# Mutating a nanobody against a Strongylidae BEN domain-containing protein

The target is a BEN domain-containing protein from Strongylidae: MTGKETSNEYVEYDTSDEIDTKTGIVAGDTDNEVIKRLTAIETKLSVMEERLSRVEHMEEMLAEILRRLPATDTGEIRYTHTSPEFVAQLRTLKGSNVTQFALDLEAEIYKDDASELDLPVERRLKTKDKVIFLRQCVNEYYSVPQHLKEATWKRVREALDSRVRRLRKRVRDVQGNPSSQSNLPDGLNF

The starting nanobody, numbered sequentially along the chain: EVQLVESGGGLVQAGGSLRLSCAASGSISNILTQRWYRQAPGKQRELVASIFSSGSKIYVDSVKGRFTISRDNAENTLYLQMNSLKPEDTAVYYCWDLLFGYPSSSYWGQGTQVTVSS

In silico complex, binder last:
């Protein structure tokens, strides 16, 4: 059962015997044409039954796969770095802005490992658990579909790394120009 | 090196208000997050409120609607406005700053006592 095609190249037999001629059929052949049409219908029904059987089998296989999927493969979020209530509040405050959500969540979960914020995300080997947590929260709280998880994380990671680069430049400029010491960088501008 | 100094604590009757301030005594350039914590006698220190560089504010449930965290960027001062105070709010209140630098670091204030009498 594969009836995915339109014309269905199921053997040319289905078209050559159609009673679609403009000329009348010879009177003695009317019963033959009814029988041919009934046979074609029966064949089509048989094909449809096979297709339905395959779908039912696939449904059974999918149910088995779902039943066998362990709770351990993707990992449930473990809230060791902050509370679910904190993350939920942050999600509400940021609305659709996933990158700003991630930036503020990063600042929260790194409260005990401040020096790791100086590194690009991929170089934070001592806090890999925090990076995993951040990615899990992005995926869960923004309901990221499986096929978009890599693209979404790439976008989030770039935002986190861009902040590191901007802050490094600001620190470098302050150190190279002592007269421009801490004027009040707005929190939004760094 | 940054030092944080809290002020504005004291004794107040239930229902009253206090405003805590946290002033920095050094150069502050790259604030990522600022917070107020509190520690009641015999209890562990708990978060009260956070304000992020983005301006977002987060509160623990027990103070929502009563406390407001804010900052004055021109004065480099963090505030906690505490209204409708309850005896349960009695604690030492601490400010805490997370700063980006080389290295990024966090700093605690010395604490200020808030006592709410019934």
């Amino acid at each position: 059962m594969t009836g995915k095609e339109t014309s269905n190249e199921y053997v040319e037999y289905d078209t050559s015997d159609e009673i679609d001629t403009k000329t009348g059929i010879v009177a003695g052949d009317t019963d033959n044409e009814v029988i041919k049409r009934l046979t074609a219908i029966e064949t089509k029904l048989s094909v449809m039954e096979e297709r339905l059987s395959r779908v039912e089998h696939m449904e059974e296989m999918l149910a088995e796969i779902l039943r066998r999927l362990p709770a351990t493969d993707t990992g449930e979020i473990r809230y060791t770095h902050t509370s679910p209530e904190f993350v939920a509040q942050l999600r509400t405050l940021k609305g659709s802005n996933v990158t700003q959500f991630a930036l503020d969540l990063e600042a929260e979960i790194y409260k005990d490992d401040a020096s790791e914020l100086d590194l690009p995300v991929e170089r934070r080997l001592k806090t890999k658990d925090k990076v995993i947590f951040l990615r899990q929260c992005v995926n869960e709280y923004y309901s990221v579909p499986q096929h978009l998880k890599e693209a979404t994380w790439k976008r989030v990671r770039e935002a986190l790394d861009s902040r590191v680069r901007r802050l490094r430049k600001r620190v470098r400029d302050v150190q190279g120009n002592p007269s421009s010491q801490s004027n009040l960088p707005d929190g939004l501008n760094f | 090196e940054v030092q944080l100094v809290e002020s504005g604590g004291g004794l107040v009757q239930a229902g009253g208000s206090l405003r805590l301030s946290c002033a920095a005594s050094g150069s502050i350039s790259n604030i990522l997050t600022q917070r107020w914590y509190r520690q009641a006698p015999g209890k562990q220190r708990e978060l009260v409120a956070s304000i992020f560089s983005s301006g977002s504010k987060i509160y623990v449930d027990s103070v929502k609607g009563r406390f407001t965290i804010s900052r004055d960027n021109a004065e480099n001062t963090l505030y906690l406005q505490m209204n409708s105070l309850k005896p349960e709010d009695t604690a030492v209140y601490y400010c805490w700053d997370l700063l980006f630098g080389y290295p990024s670091s966090s700093y605690w204030g010395q604490g200020t006592q808030v006592t709410v009498s019934s």

All structures here are computed, so read every effect on binding as a prediction rather than a measurement.

## Variant 1: threonine 33 to leucine

The binder's Thr33, in CDR1, only grazes the target's Ala107. Mutating it to leucine seems to enhance predicted affinity greatly.

Leu33 sits against Ala107, and the binder's Asn30 picks up the target's Arg170. The longer, nonpolar side chain probably fills space over alanine's methyl group that threonine leaves open. This variant becomes the reference.

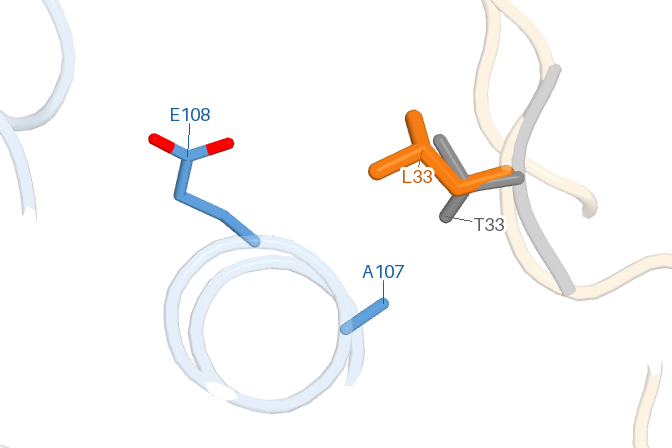
Threonine 33 (gray) to leucine (orange), with the target's Ala107 and Glu108 (blue). Dashes in these pictures mark polar contacts in a single prediction; some don't hold up in repeat predictions, and the text doesn't count them.

## Variant 2: isoleucine 58 to leucine, phenylalanine 100 to leucine

Ile58 in CDR2 rests on the target's Phe86, Gln89, Leu90 and Leu93, while Phe100 in CDR3 meets its Val164 and Leu167. Compared with the reference, this variant's predicted affinity is far lower.

No reliable bound arrangement emerges, so there are no new contacts to read. Reshaping two hydrophobic contacts at once may spoil the fit, but neither mutation can be blamed alone. Both are dropped.

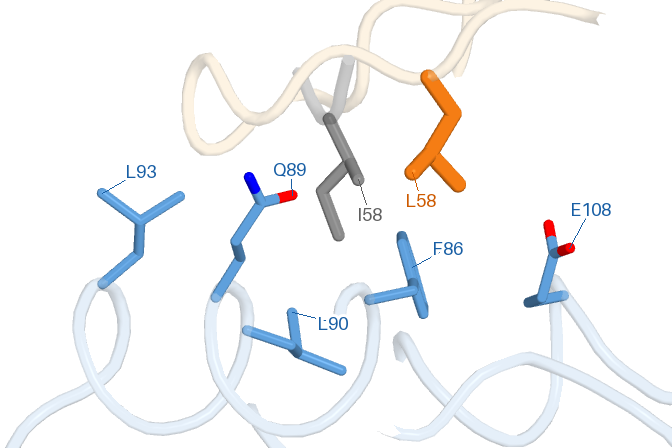
Isoleucine 58 to leucine, with the target's Phe86, Gln89, Leu90 and Leu93.

## Variant 3: tyrosine 102 to serine, serine 104 to aspartate

In CDR3, Tyr102 lies against the target's Arg168 and Val171. Ser104 touches its Ala114 and hydrogen-bonds to Asp118 through both backbone and side chain. The outcome is a large predicted loss of binding.

Again the modelled placement is uncertain. Removing an aromatic ring and putting a negative charge near Asp118 are both plausible causes. The reference stays.

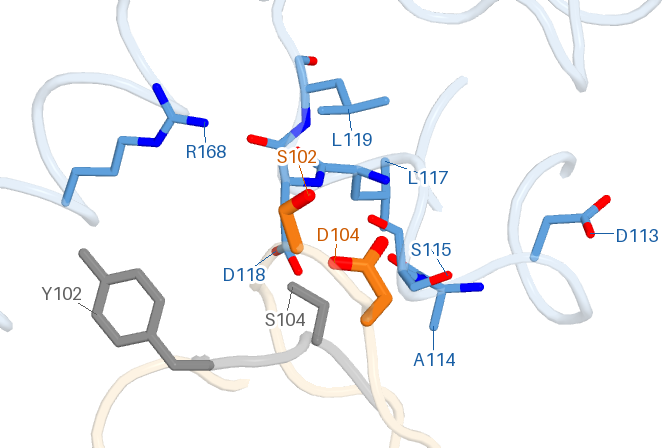
Tyrosine 102 to serine and serine 104 to aspartate, overlaid on the reference pose near the target's Ala114, Asp118 and Arg168.

## Variant 4: phenylalanine 100 to leucine, serine 104 to lysine

Phe100 contacts the target's Val164 and Leu167, and Ser104 its Ala114 and Asp118. Together, these mutations seem to diminish modelled affinity.

Leu100 keeps Leu167 but trades Val164 for Leu117. Lys104 finds no lasting partner, despite a charge that complements Asp118. The binder's Asn30 also loses Arg170, and its Leu98 loses Ala114. The smaller hydrophobic group or the missing hydrogen bonds could be responsible, and neither mutation is kept.

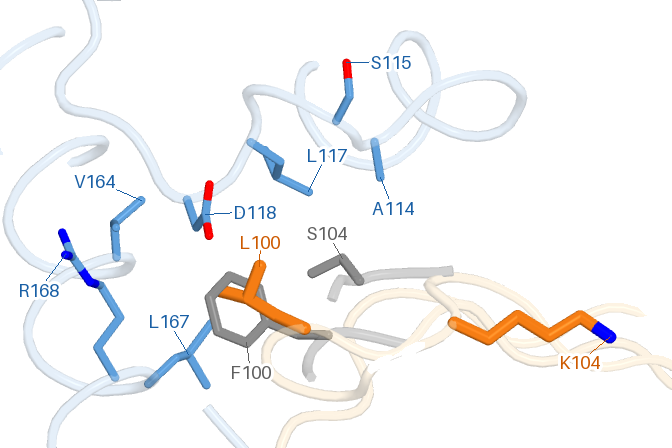
Phenylalanine 100 to leucine and serine 104 to lysine, with the target's Leu117, Asp118, Val164 and Leu167.

## Variant 5: arginine 35 to tyrosine

The binder's Arg35 forms a salt bridge with the target's Glu108, but also sits near the like-charged Lys111. With tyrosine here, predicted affinity is far below that of the reference.

The complex cannot be modelled with confidence. The salt bridge is probably worth more than any relief from repulsion, though the ring might also fit poorly. Arg35 stays.

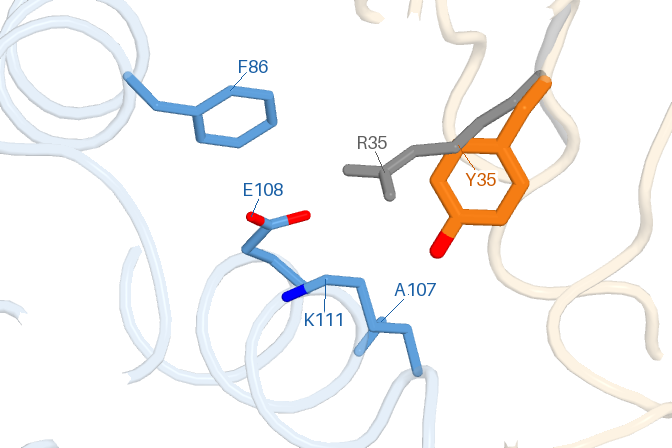
Arginine 35 to tyrosine, overlaid on the reference pose beside the target's Glu108 and Lys111.

## Variant 6: leucine 32 to serine, serine 105 to alanine

Leu32 in CDR1 leans on the target's Arg163, and Ser105 in CDR3 just brushes its Ala114. The result is a predicted loss of binding.

Ser32 gives up Arg163 and makes only faint contact with Ala107, while Ala105 brushes Ala114 as before. Lost nonpolar contact at position 32 is the likelier cause, though it is not tested alone. Both mutations are discarded.

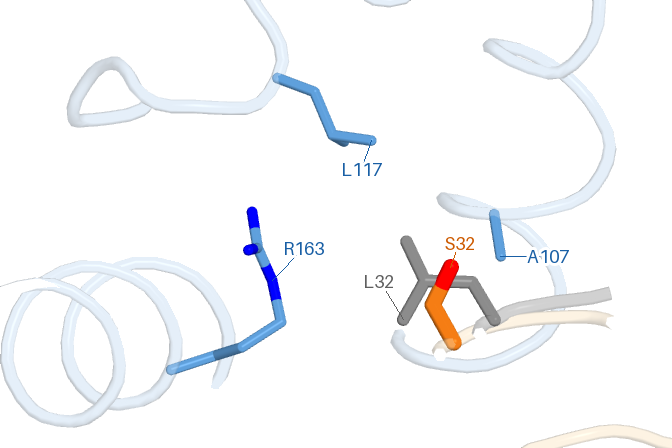
Leucine 32 to serine, with the target's Ala107, Leu117 and Arg163.

## Variant 7: leucine 33 to isoleucine, serine 56 to glycine

Leu33 covers the target's Ala107, and Ser56 in CDR2 hydrogen-bonds to its Lys94. This pair seems to diminish predicted affinity sharply.

Ile33 touches Ala107 and Glu108, but Gly56 has no hydroxyl and only skims Leu93 and Lys94. The binder's Phe52 loses Ala107, and its Arg35 moves away from Lys111. The missing hydrogen bond, a looser loop or isoleucine's different branching could each contribute. The reference is unchanged.

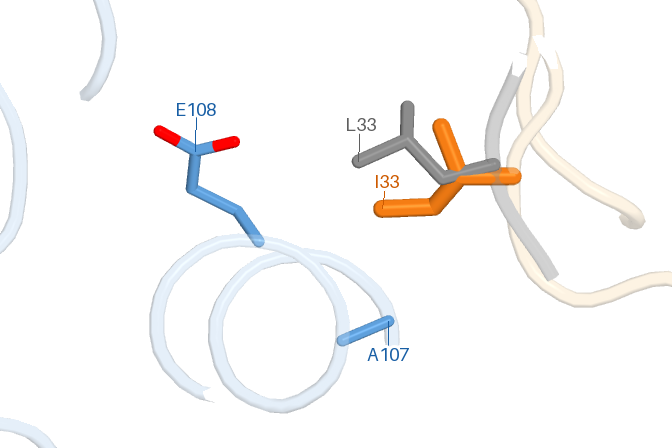
Leucine 33 to isoleucine, with the target's Ala107 and Glu108.

## Variant 8: arginine 35 to serine

This mutation takes the binder's Arg35 away from both its partner, the target's Glu108, and the neighboring Lys111. The variant's computed affinity is far lower than the reference's.

No dependable pose is found. Since a small residue fares as poorly as a bulky one, the shared problem is probably the lost salt bridge. Arginine is retained.

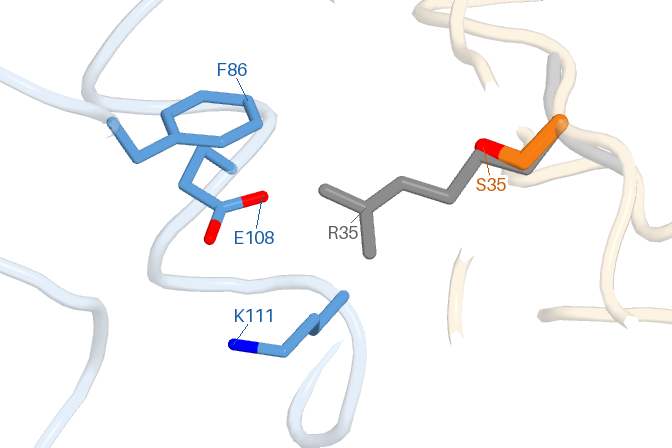
Arginine 35 to serine, overlaid on the reference pose beside the target's Glu108 and Lys111.

## Variant 9: glutamine 34 to arginine

Gln34 in CDR1 has no consistent contact with the target. The outcome of the mutation is no real change in predicted binding.

Arg34 finds no partner either, which probably explains the indifference. The binder's Asn30 loses the target's Arg170 at no evident cost. The mutation is not adopted.

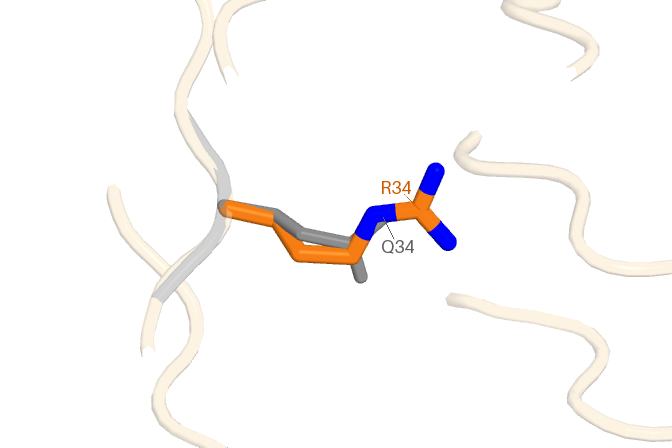
Glutamine 34 to arginine, with no target residue close enough to draw.

## Variant 10: leucine 33 to phenylalanine, leucine 98 to phenylalanine

Leu33 touches the target's Ala107, and Leu98 in CDR3 touches its Ala107, Ala114 and Leu117. The two mutations seem to enhance predicted affinity.

Phe33 extends to Glu108 and Lys111. Phe98 contacts Tyr110, Lys111, Ala114 and Leu117, and the binder's Arg35 now rests against Lys111 too. The rings probably cover more of this helical surface, including lysine's hydrocarbon stem. Ser104 loses Ala114 and its hydrogen bonds to Asp118, so those appear dispensable here. Both mutations enter the reference.

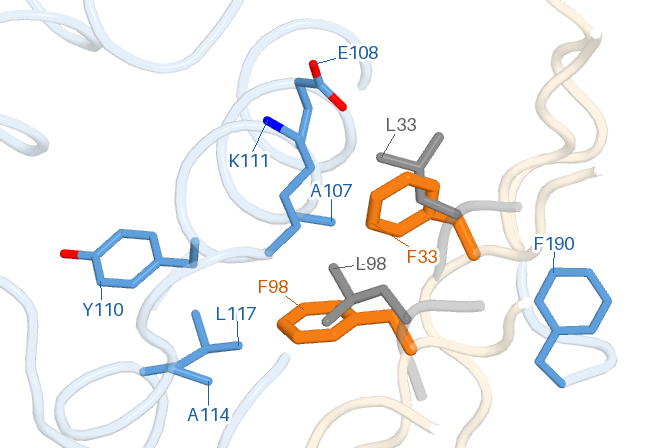
Leucines 33 and 98 to phenylalanine, with the target's Ala107, Glu108, Tyr110, Lys111, Ala114 and Leu117.

## Variant 11: phenylalanine 33 to leucine, serine 105 to lysine

The binder's Phe33 spans the target's Ala107, Glu108 and Lys111, while Ser105 hardly reaches Ala114. This variant's modelled affinity is higher than the reference's.

Leu33 touches only Ala107, and Lys105 has no stable contact, so the mutated residues' own contacts do not explain the gain. Elsewhere, the binder's Ser29 gains a backbone hydrogen bond to Arg170, and Tyr102 gains Asp118 and Arg168. Asn30 releases Leu167 and Arg170, and Ile31 releases Phe190. The loops may simply settle better. This becomes the reference, still carrying Phe98.

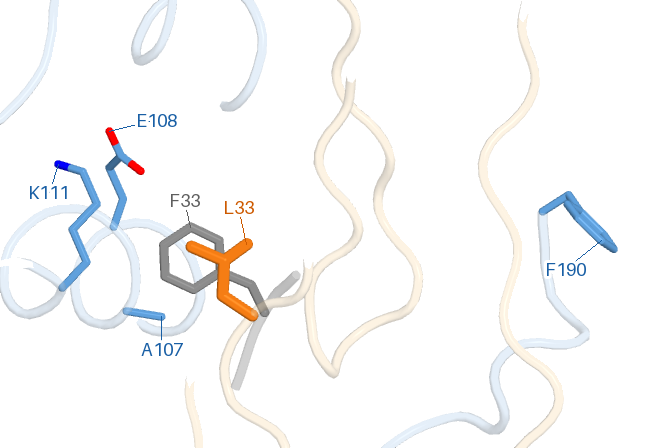
Phenylalanine 33 to leucine, with the target's Ala107, Glu108 and Lys111.

## Variant 12: phenylalanine 52 to methionine, glycine 55 to alanine

In CDR2, Phe52 contacts the target's Phe86, Leu90, Asp104 and Ala107, and Gly55 grazes its Asn189. The outcome is essentially unchanged predicted binding.

Met52 keeps Phe86 and Asp104, while Ala55 has no regular partner. The binder's Ile58 loses Leu93, but its Tyr59 gains a backbone hydrogen bond to Gln89. These changes may roughly cancel, and the reference stands.

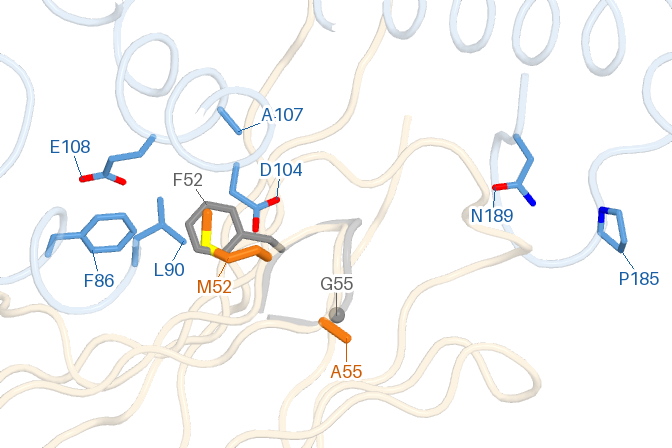
Phenylalanine 52 to methionine and glycine 55 to alanine, with the target's Phe86, Leu90, Asp104, Ala107 and Asn189.

## Variant 13: isoleucine 58 to phenylalanine

The binder's Ile58 lies across the target's Phe86, Gln89, Leu90 and Leu93. Phenylalanine seems to leave predicted affinity intact.

The ring meets the same residues, suggesting that this patch accepts more bulk without rewarding it. The binder's Phe52 gains Glu108 and Ser56 hydrogen-bonds to Asp104, while Leu33 loses Ala107. Ile58 stays.

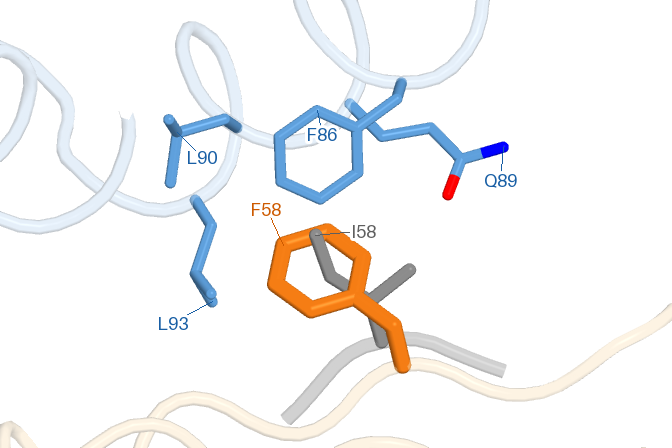
Isoleucine 58 to phenylalanine, with the target's Phe86, Gln89, Leu90 and Leu93.

## Variant 14: serine 53 to leucine

Ser53 in CDR2 makes only marginal contact with the target's Arg163. With leucine, computed affinity is about the same as the reference's.

Leu53 brushes Arg163, Gly187 and Leu188, probably too lightly to bury useful surface. It is not carried forward.

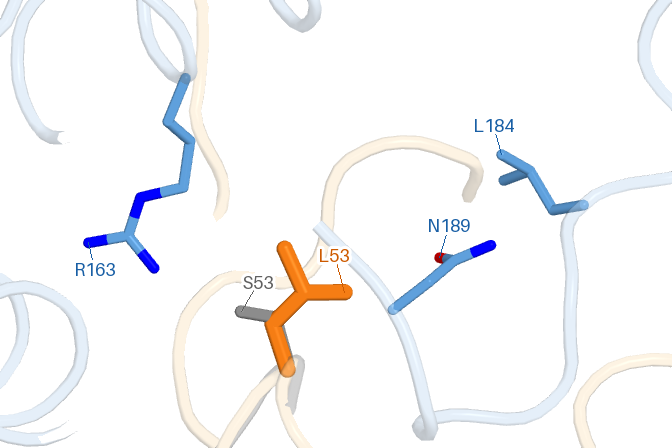
Serine 53 to leucine, with the target's Arg163, Leu184 and Asn189.

## Variant 15: serine 53 to asparagine, serine 56 to threonine

The binder's Ser53 grazes the target's Arg163, and Ser56 hydrogen-bonds to its Lys94. The outcome is no appreciable change in predicted binding.

Asn53 makes no persistent contact. Thr56 preserves the hydrogen bond and also nestles against Leu93 and Lys94, so keeping the hydroxyl is probably enough. Neither mutation is kept.

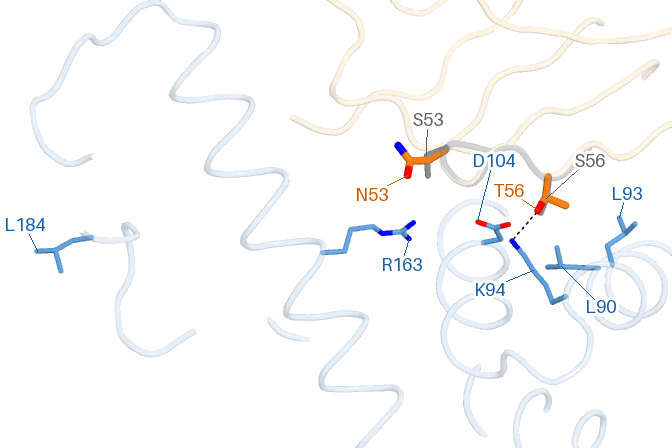
Serine 53 to asparagine and serine 56 to threonine, with the target's Leu93, Lys94 and Arg163.

## The best design and what the target wants

Variant 11 is the best overall, with a confidently modelled interface and far better predicted binding than the start. It carries threonine 33 to leucine, leucine 98 to phenylalanine and serine 105 to lysine, of which only the first is tested alone.

Its sequence: EVQLVESGGGLVQAGGSLRLSCAASGSISNILLQRWYRQAPGKQRELVASIFSSGSKIYVDSVKGRFTISRDNAENTLYLQMNSLKPEDTAVYYCWDFLFGYPSKSYWGQGTQVTVSS

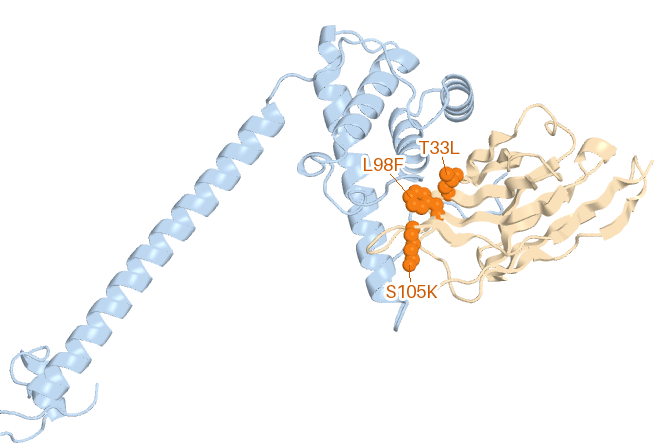
The final complex, with the target pale blue, the binder pale orange and side chains that differ from the start as orange spheres.

The predictions most clearly favor a binder with leucine at 33 over the target's Ala107 and arginine at 35 paired with its Glu108. Around those, they favor broad hydrophobic coverage. The binder's Trp96 and Phe98 cover the stretch from Ala107 to Leu117, and its Phe100 and Tyr102 cover Asp118 and the helix from Val164 to Val171. Positions 52 and 58 meet the target's Phe86 patch, where methionine and phenylalanine, respectively, are tolerated.

The polar contacts suit small hydroxyl side chains: the binder's Ser54 bonds to the target's Lys94 and Asp104, and serine or threonine at 56 bonds to Lys94. Substitutions at binder positions 34, 53 and 55 show little effect.

Above all, the predictions argue against removing Arg35. On weaker evidence from paired mutations, they also disfavor shrinking the binder's Leu32, Phe100 or Tyr102, placing a charge at 104, and using isoleucine at 33, glycine at 56 or leucine at 58.